# Side-chain swaps in a minibinder against a thioredoxin family protein

The target was a thioredoxin family protein from Chitinophagaceae: MPKQITTEEFQTKVTESKFLCVVKFKTKWSGASQIVEPFYKELSITYRGVANFFIVDTEHDNSLAERFGIMELPTILLFKKGTVVDHTIGLTSKQLLIEKIEHALFDNTDEKTN

The starting design was an 88-residue minibinder: NEEIEEMEELLEELKNAPKSERSKIYKRLARKAIKVVSKFEDEEELAEIAEKLNEVLDFFSNIRNEEDFKSLIKMLKAFIDALREDSQ

Here is the predicted structure of the unmutated complex.
């Protein structure tokens, strides 16, 4: 299950993590969030052990969204070794998120450029 | 058990594959590995096997040459053997 984290927890749970971290920035409620939420939960189970899934609620503390230049919600950022390696903005599909997660998990730039 | 056997077949296929096919076969193997690992019920066993899988994934991301590829094959073999022992 995705874990909601605070700005304080972000450093240890995401920035310092050696695992792929998938972080969804959201506000309380929107139609796009309703569509994304079910498959976000499903994928947290599918990639259990290889990716950690988090939620940042921006309603009362927008500092992380400002830090990462997030202008639209929901936005999903993929972190690997403390850096953003990919993202989605707004409404996305389950398949697109899968493709981005697997790219982050399996990417080898030398083979990809072939 | 059946998934582990399929992983062993894919490992053999990967060992014998031309360079152009390696990424495709590796990804098929990795997807099966992720599926198997995600189903571990014991949290301590999950943490242990997931760490091994993540080492493999990270190593693949940094492969530079044929010696690294041979090392990847050894890491995958060891990982699959660990899965077979834990899934008994």
């Amino acid at each position: 299950m995705p874990k909601q984290i605070t700005t304080e927890e972000f450093q240890t749970k995401v920035t310092e993590s050696k695992f792929l971290c998938v972080v969804k920035f959201k506000t309380k409620w929107s139609g796009a969030s309703q569509i994304v939420e079910p498959f976000y939960k499903e994928l947290s189970i599918t990639y259990r052990g290889v990716a950690n899934f988090f939620i940042v609620d921006t309603e009362h503390d927008n500092s992380l969204a400002e830090r990462f230049g997030i202008m639209e919600l929901p936005t999903i950022l993929l972190f690997k070794k403390g850096t953003v390696v990919d993202h989605t903005i707004g409404l996305t599909s389950k398949q697109l998120l899968i493709e981005k997660i697997e790219h982050a998990l399996f990417d080898n730039t030398d083979e990809k450029t072939n | 058990n059946e998934e582990i056997e399929e992983m062993e077949e894919l490992l053999e296929e990967l060992k014998n594959a031309p360079k152009s096919e390696r990424s495709k076969i590796y990804k098929r193997l990795a997807r099966k590995a992720i599926k198997v690992v995600s189903k571990f019920e014991d949290e301590e066993e999950l943490a242990e096997i997931a760490e091994k899988l993540n080492e493999v994934l990270d190593f693949f991301s940094n492969i530079r040459n044929e010696e690294d590829f041979k090392s990847l094959i050894k890491m995958l073999k060891a990982f699959i053997d660990a899965l077979r022992e834990d899934s008994q």

All structures and binding outcomes here were predicted by computer, and none was measured in an experiment.

The binder met the site mainly through its second and third helices. On the target, Phe106, Val50 and Tyr47 formed a hydrophobic patch, next to a loop carrying Arg48 and Gly49. Charged and polar target residues lay around them, including Lys80, Lys81, Glu102 and a tail beginning at Asp107.

A script chose the swaps, all of them in the binder. Each mutant was made from the running best, initially the starting design, and compared with it.

## Leu57Gln and Ile63Asn

Leu57Gln with Ile63Asn made a far poorer predicted binder. Leu57, in helix 3, had rested against target Val50 and Phe106, while Ile63, in the following loop, only grazed the target's tail. The mutant could not be placed reliably on the target. A polar amide on a hydrophobic patch is the likelier culprit, though the swaps were not separated.

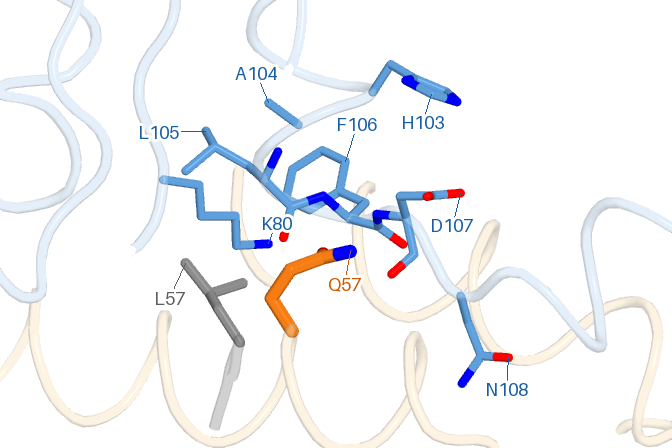
Leu57Gln laid onto the earlier design's pose near target Leu105, Phe106 and Asp107, with the old side chain gray, the new one orange and target residues blue. Throughout, dashed lines are the polar contacts of just the one model drawn; the text counts only contacts that most of the models share.

## Leu57Tyr

Predicted affinity fell with Leu57Tyr. The tyrosine still reached target Phe106 but exchanged target Val50 for Leu105. Binder Leu46 gained contact with target Gly49, while binder Asn54 lost its hydrogen bond to that glycine's backbone. The ring may have been too large to sit where leucine did.

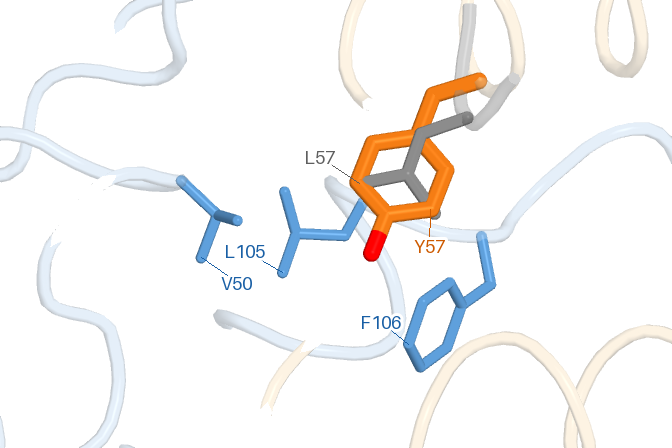
Leu57Tyr with target Val50, Leu105 and Phe106.

## Arg31Lys and Leu46Val

Together, Arg31Lys and Leu46Val were expected to hurt. In helix 2, lysine preserved arginine's salt bridge to target Glu102 and its contact with target Phe106. In helix 3, valine still touched target Arg48. The losses appeared elsewhere, as binder Glu43 gave up its salt bridge to target Arg48 and binder Asn54 its hydrogen bond to target Gly49. Even conservative swaps can apparently unsettle their surroundings.

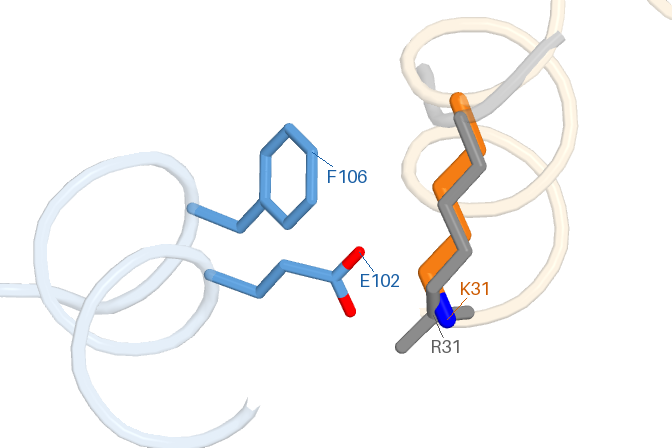
Arg31Lys beside target Glu102 and Phe106.

## Val37Ala and Asn62Ser

Val37Ala with Asn62Ser left predicted affinity about the same. Binder position 37, in helix 2, only skimmed the target's Arg48 loop with either side chain, and position 62, in helix 3, lost a faint contact with target Asn108. Both seemed peripheral, and the starting design remained the running best.

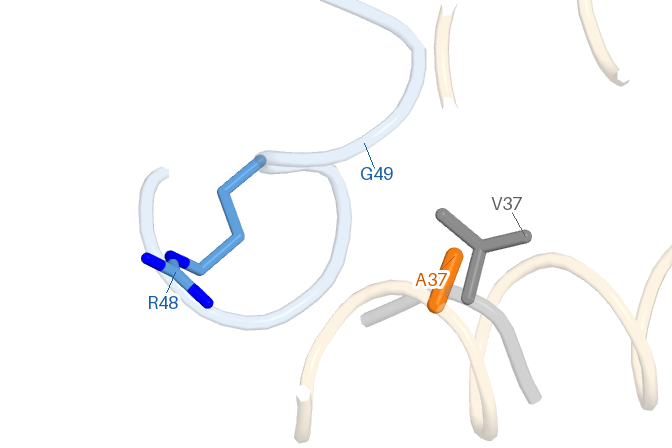
Val37Ala near target Arg48 and Gly49.

## Phe40Met and Leu46Phe

The mutant carrying Phe40Met and Leu46Phe was expected to be a stronger binder. Binder loop position 40 kept its hydrogen bond to target Arg48, made through its backbone. At binder position 46, leucine had touched target Arg48, and phenylalanine extended that contact to Gly49. Binder Ser38 also settled against target Arg48, and the backbone of binder Ile63 hydrogen-bonded to target Asn108.

Glycine leaves its backbone exposed, so a flat ring may cover this loop well, although neither swap can be credited alone. Both were carried forward into the new running best.

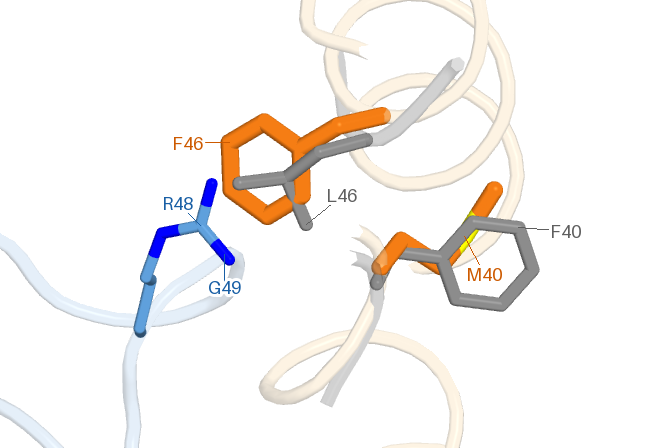
Leu46Phe and Phe40Met around target Arg48 and Gly49.

## Arg31Ser and Phe46Tyr

Combining Arg31Ser with Phe46Tyr brought a large predicted loss. No trustworthy pose emerged, so only the old contacts offer clues. Serine is uncharged and probably too short to replace arginine against target Glu102 and Phe106. Tyrosine added a hydroxyl to the ring that had covered target Arg48 and Gly49. Either change could have contributed.

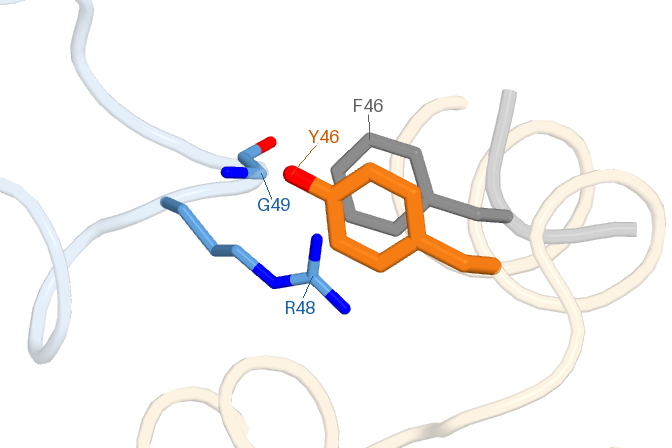
Phe46Tyr with target Arg48 and Gly49.

## Phe46Leu and Leu57Met

Phe46Leu plus Leu57Met gave a poorer predicted binder. Back as leucine, binder position 46 held on to target Arg48 but lost Gly49. Methionine at binder position 57 kept target Val50 but lost Phe106. Both side chains were still hydrophobic, which suggests that shape and coverage mattered as well.

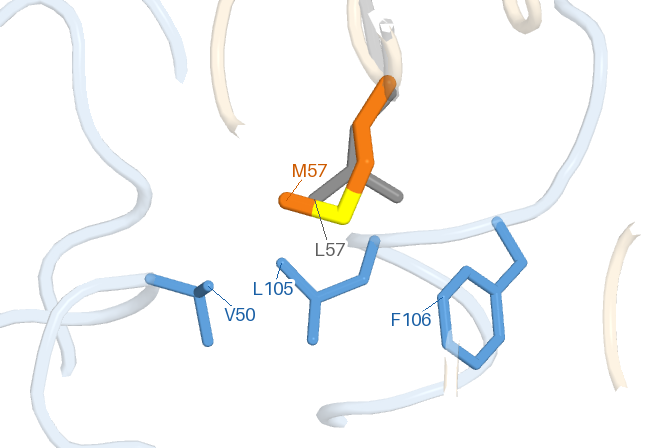
Leu57Met near target Val50, Leu105 and Phe106.

## Arg31Tyr

With Arg31Tyr alone, predicted affinity fell sharply. Arginine had formed a salt bridge with target Glu102 while lying against target Phe106, and tyrosine made only glancing contact with either. A long, flexible side chain with a positive tip seems well matched to an acid beside an aromatic ring.

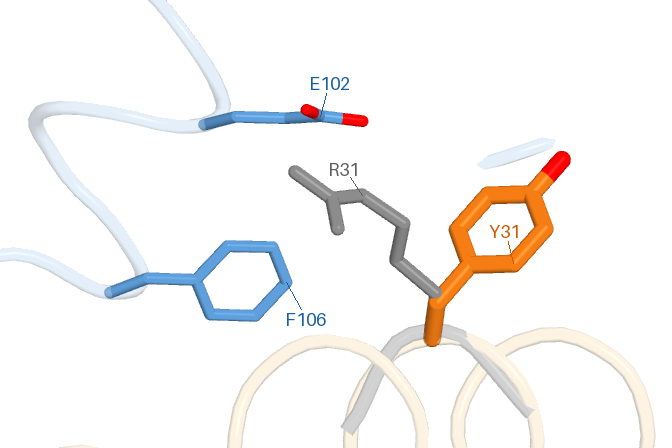
Arg31Tyr with target Glu102 and Phe106.

## Arg64His

Arg64His made little difference to predicted binding. The arginine, in a binder loop, had formed a salt bridge with target Asp110, whereas histidine merely brushed target Thr109 and Asp110. Binder Phe60 gained contact with target Asn108. A charge pair at the edge of an interface may be worth little because water competes for both partners. The swap was not kept.

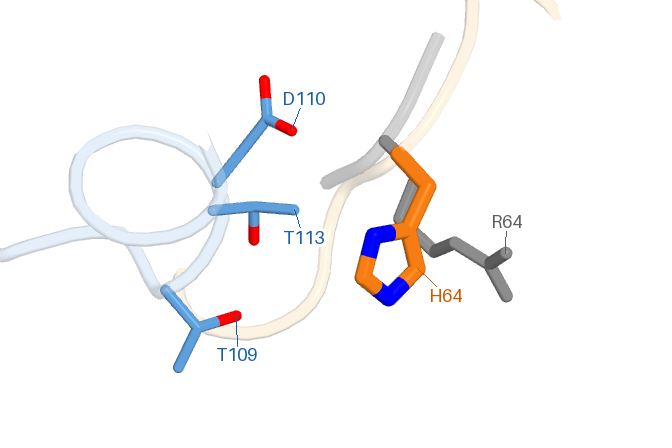
Arg64His near target Thr109, Asp110 and Thr113.

## Leu57Glu

The Leu57Glu mutant was expected to be a much weaker binder. Leucine's place against target Val50 and Phe106 went to a charged residue, and the binder no longer had a dependable pose. Burying a carboxylate means stripping away its water, a cost that this nonpolar patch probably could not repay.

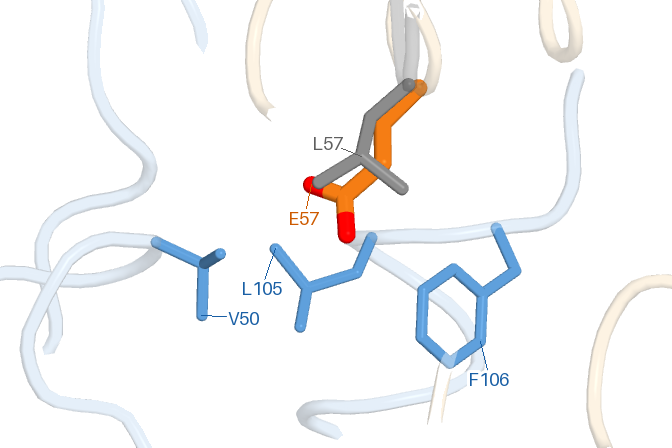
Leu57Glu with target Val50, Leu105 and Phe106.

## Lys19Glu and Lys27Leu

Lys19Glu and Lys27Leu, both in helix 2, were together expected to hurt badly. Binder position 19 had no lasting target contact before or after. At binder position 27, leucine still touched target Phe106 but could not keep lysine's salt bridge to target Asp107. Binder Phe60 also lost contact with target Phe106, and backbone hydrogen bonds to target Asn108 and Thr109 disappeared. The missing bridge may explain the result, but so might the binder's more negative overall charge.

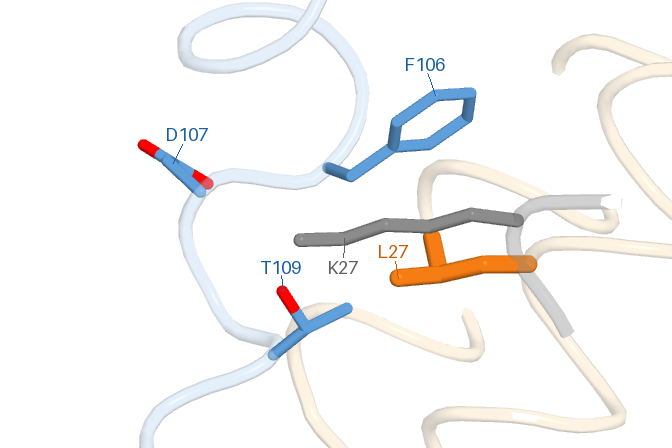
Lys27Leu beside target Phe106, Asp107 and Thr109.

## Ser38Pro and Asn65Gln

A large predicted loss followed Ser38Pro with Asn65Gln. Proline retained serine's contact and backbone hydrogen bond with target Arg48 and added contact with target Thr46. Binder loop position 65 had no consistent target partner in either form. These contacts do not explain the loss, though proline's rigid ring may have strained helix 2.

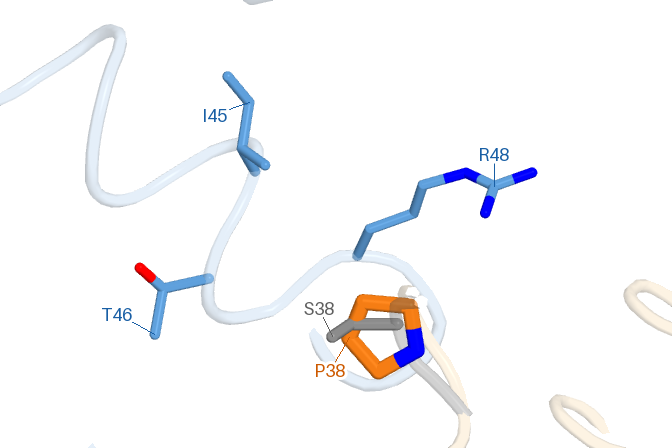
Ser38Pro near target Ile45, Thr46 and Arg48.

## Ser38Asn and Met40Phe

Predicted affinity dropped when Ser38Asn was paired with Met40Phe. Asparagine added hydrogen bonds to target Arg48 and the backbone of target Ile45. However, the restored binder Phe40 lacked the backbone hydrogen bond to target Arg48, and links to target Asp107 and Asp110 were lost too. New hydrogen bonds need not improve an interface when others give way.

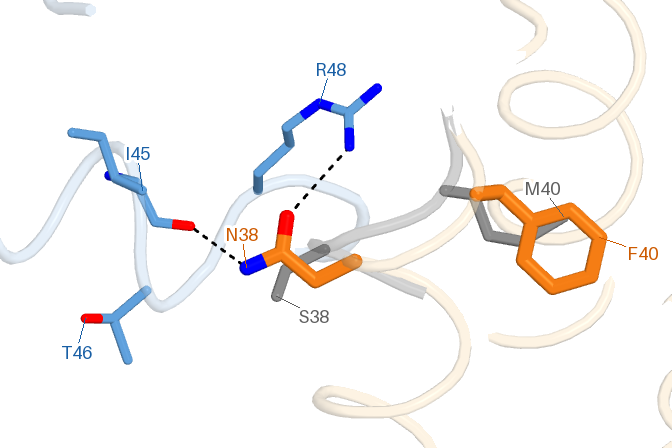
Ser38Asn and Met40Phe with target Ile45, Thr46 and Arg48.

## Ser38Tyr

On its own, Ser38Tyr produced a far poorer predicted binder. The backbone hydrogen bond to target Arg48 survived, but the residue now leaned on target Thr46 instead of Arg48. Binder Arg64 lost its bridge to target Asp110, a loss that had been tolerated in Arg64His. The contacts hardly account for so large an effect, and the likelier inference is that binder position 38 had little room for bulk.

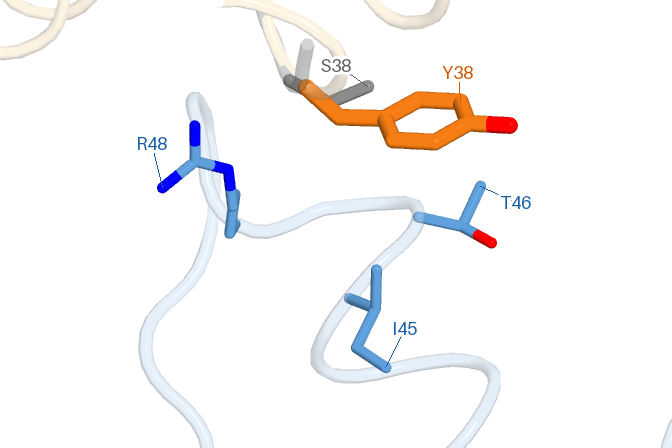
Ser38Tyr beside target Ile45, Thr46 and Arg48.

## Ala30Leu

Ala30Leu was expected neither to help nor to hurt. Both side chains touched target Phe106 from helix 2. Binder Leu57 gained contact with target Leu105, while the hydrogen bond from binder Ser61 to target Asp107 and the bridge to target Asp110 disappeared. The extra bulk seemed to fit without a net benefit, and alanine stayed.

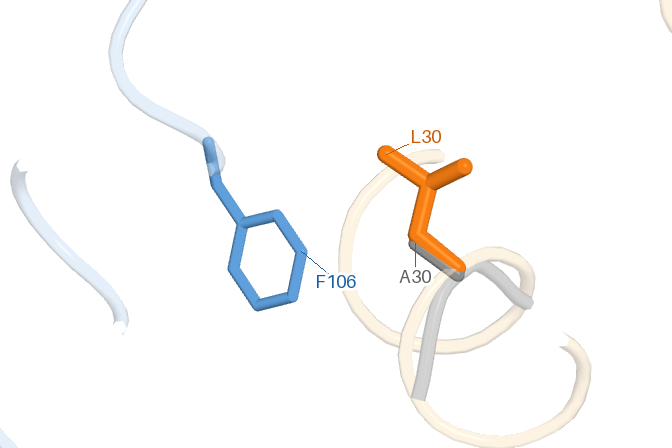
Ala30Leu next to target Phe106.

## Arg31Val

Arg31Val sent predicted affinity steeply down. Valine maintained contact with target Phe106 but had no charge to pair with target Glu102. Binder Ser38 also eased away from target Arg48, and binder Ile63 lost its hydrogen bond to target Asn108. Hydrophobic contact alone was apparently not enough at binder position 31.

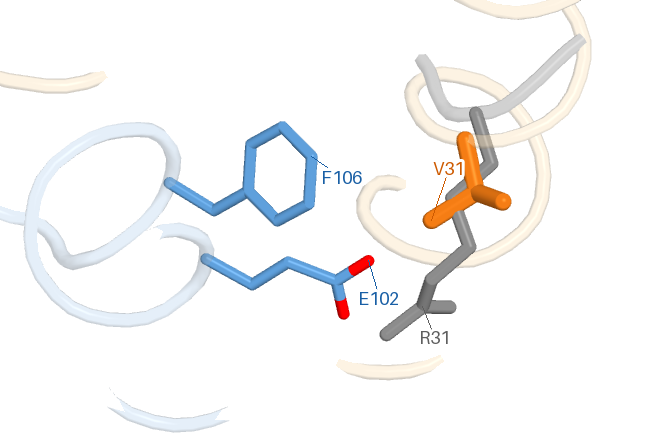
Arg31Val with target Glu102 and Phe106.

## Glu51Asp and Phe60Val

With Glu51Asp and Phe60Val, both in helix 3, predicted affinity held roughly steady. The shorter aspartate lost glutamate's salt bridge to target Lys18 and only grazed target Phe19. Valine gave up phenylalanine's contact with target Phe106 and its backbone hydrogen bond to target Asn108, and other bonds to the target's tail went too. These interactions appeared dispensable, but neither swap was carried forward.

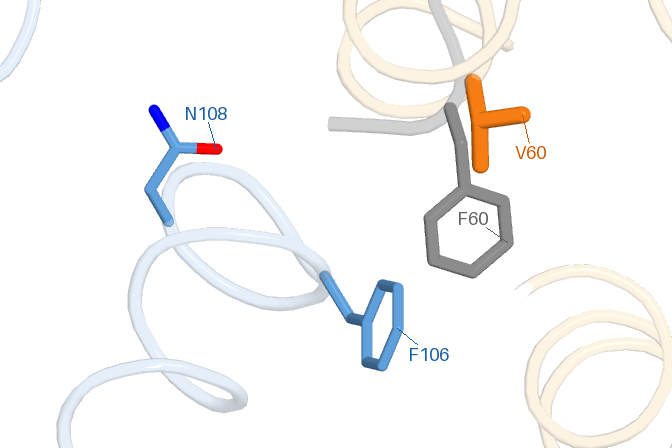
Phe60Val near target Phe106 and Asn108.

## Ser61Lys

Predicted affinity rose with Ser61Lys. Serine, in helix 3, had hydrogen-bonded to target Lys80 and along the target's tail from Asp107 to Thr109. Lysine instead lay against target Phe106 and Asp107 and hydrogen-bonded to the backbone of target Ala104. Binder Asp58 moved its salt bridge from target Lys81 to Lys80, and binder Phe60 let go of target Phe106 and Asn108.

Target Ala104 sits near the C-terminal end of a helix, where free backbone carbonyls tend to welcome a positive group. Lysine may have supplied that group while its carbon chain covered the nearby ring. This mutant became the running best.

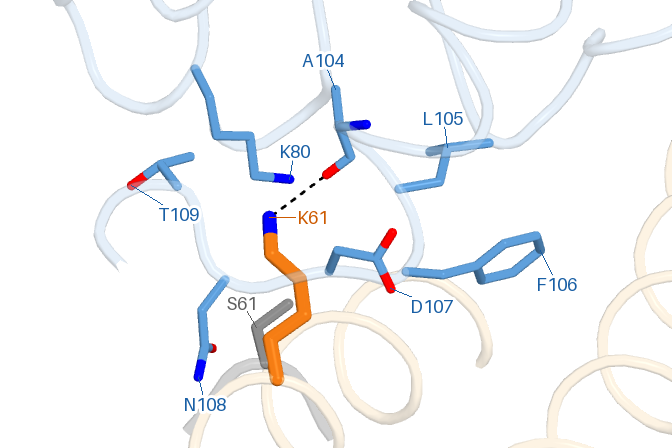
Ser61Lys among target Lys80, Ala104, Phe106, Asp107 and their neighbours.

## Ser38Ala

Ser38Ala left predicted binding essentially unchanged. Like serine, alanine sat against target Arg48 and hydrogen-bonded to it through the binder's backbone. Small size therefore seemed to matter more here than the hydroxyl. The running best kept its serine.

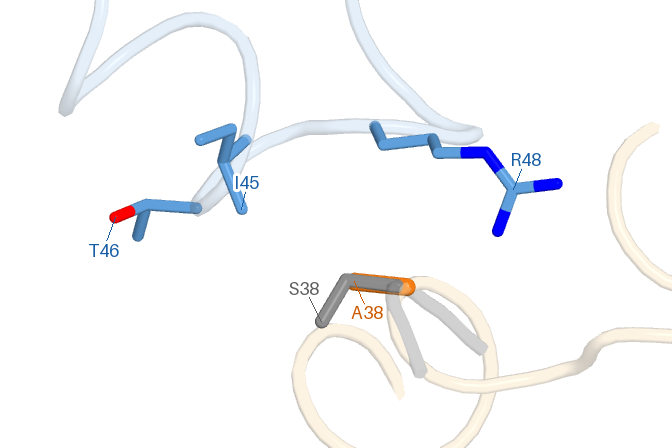
Ser38Ala with target Ile45, Thr46 and Arg48.

## The overall best: Phe40Met, Leu46Phe and Ser61Lys

The best design carried Phe40Met, Leu46Phe and Ser61Lys. It was a far better predicted binder than the start, and its interface was modelled with confidence.

Its sequence was: NEEIEEMEELLEELKNAPKSERSKIYKRLARKAIKVVSKMEDEEEFAEIAEKLNEVLDFFKNIRNEEDFKSLIKMLKAFIDALREDSQ

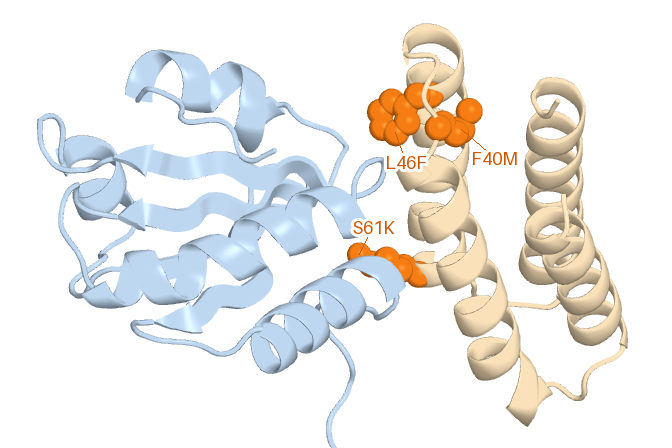
The whole final complex, with the target pale blue, the binder pale orange and the side chains that differ from the start as orange spheres.

## What this target wants from a binder

The predictions favor a well-fitted hydrophobic centre over target Val50 and Phe106. Leucine suited binder position 57 best: tyrosine and glutamate brought predicted losses alone, as did glutamine and methionine in paired swaps. Binder Ile34 and Leu53 shared this patch but were never varied, and binder position 30 accepted alanine or leucine.

Around that centre, the predictions favor long, positive side chains that touch target Phe106 while reaching a polar partner. Binder Arg31 paired with target Glu102, and every mutant that replaced it fared worse, even the one with lysine, although that carried a second swap. Binder Lys61 reached the backbone of target Ala104. Binder Lys27 paired with target Asp107, though the evidence for its value came only from a double swap.

At the target's Arg48 loop, the favored binder has a small residue at position 38, either serine or alanine, along with the combination of Met40 and Phe46. Outlying salt bridges to target Lys18 and Asp110 appeared to matter little. The changes to avoid, on these predictions, are polar or oversized side chains at binder position 57, loss of the positive charge at 31 and possibly 27, and bulk or probably proline at 38.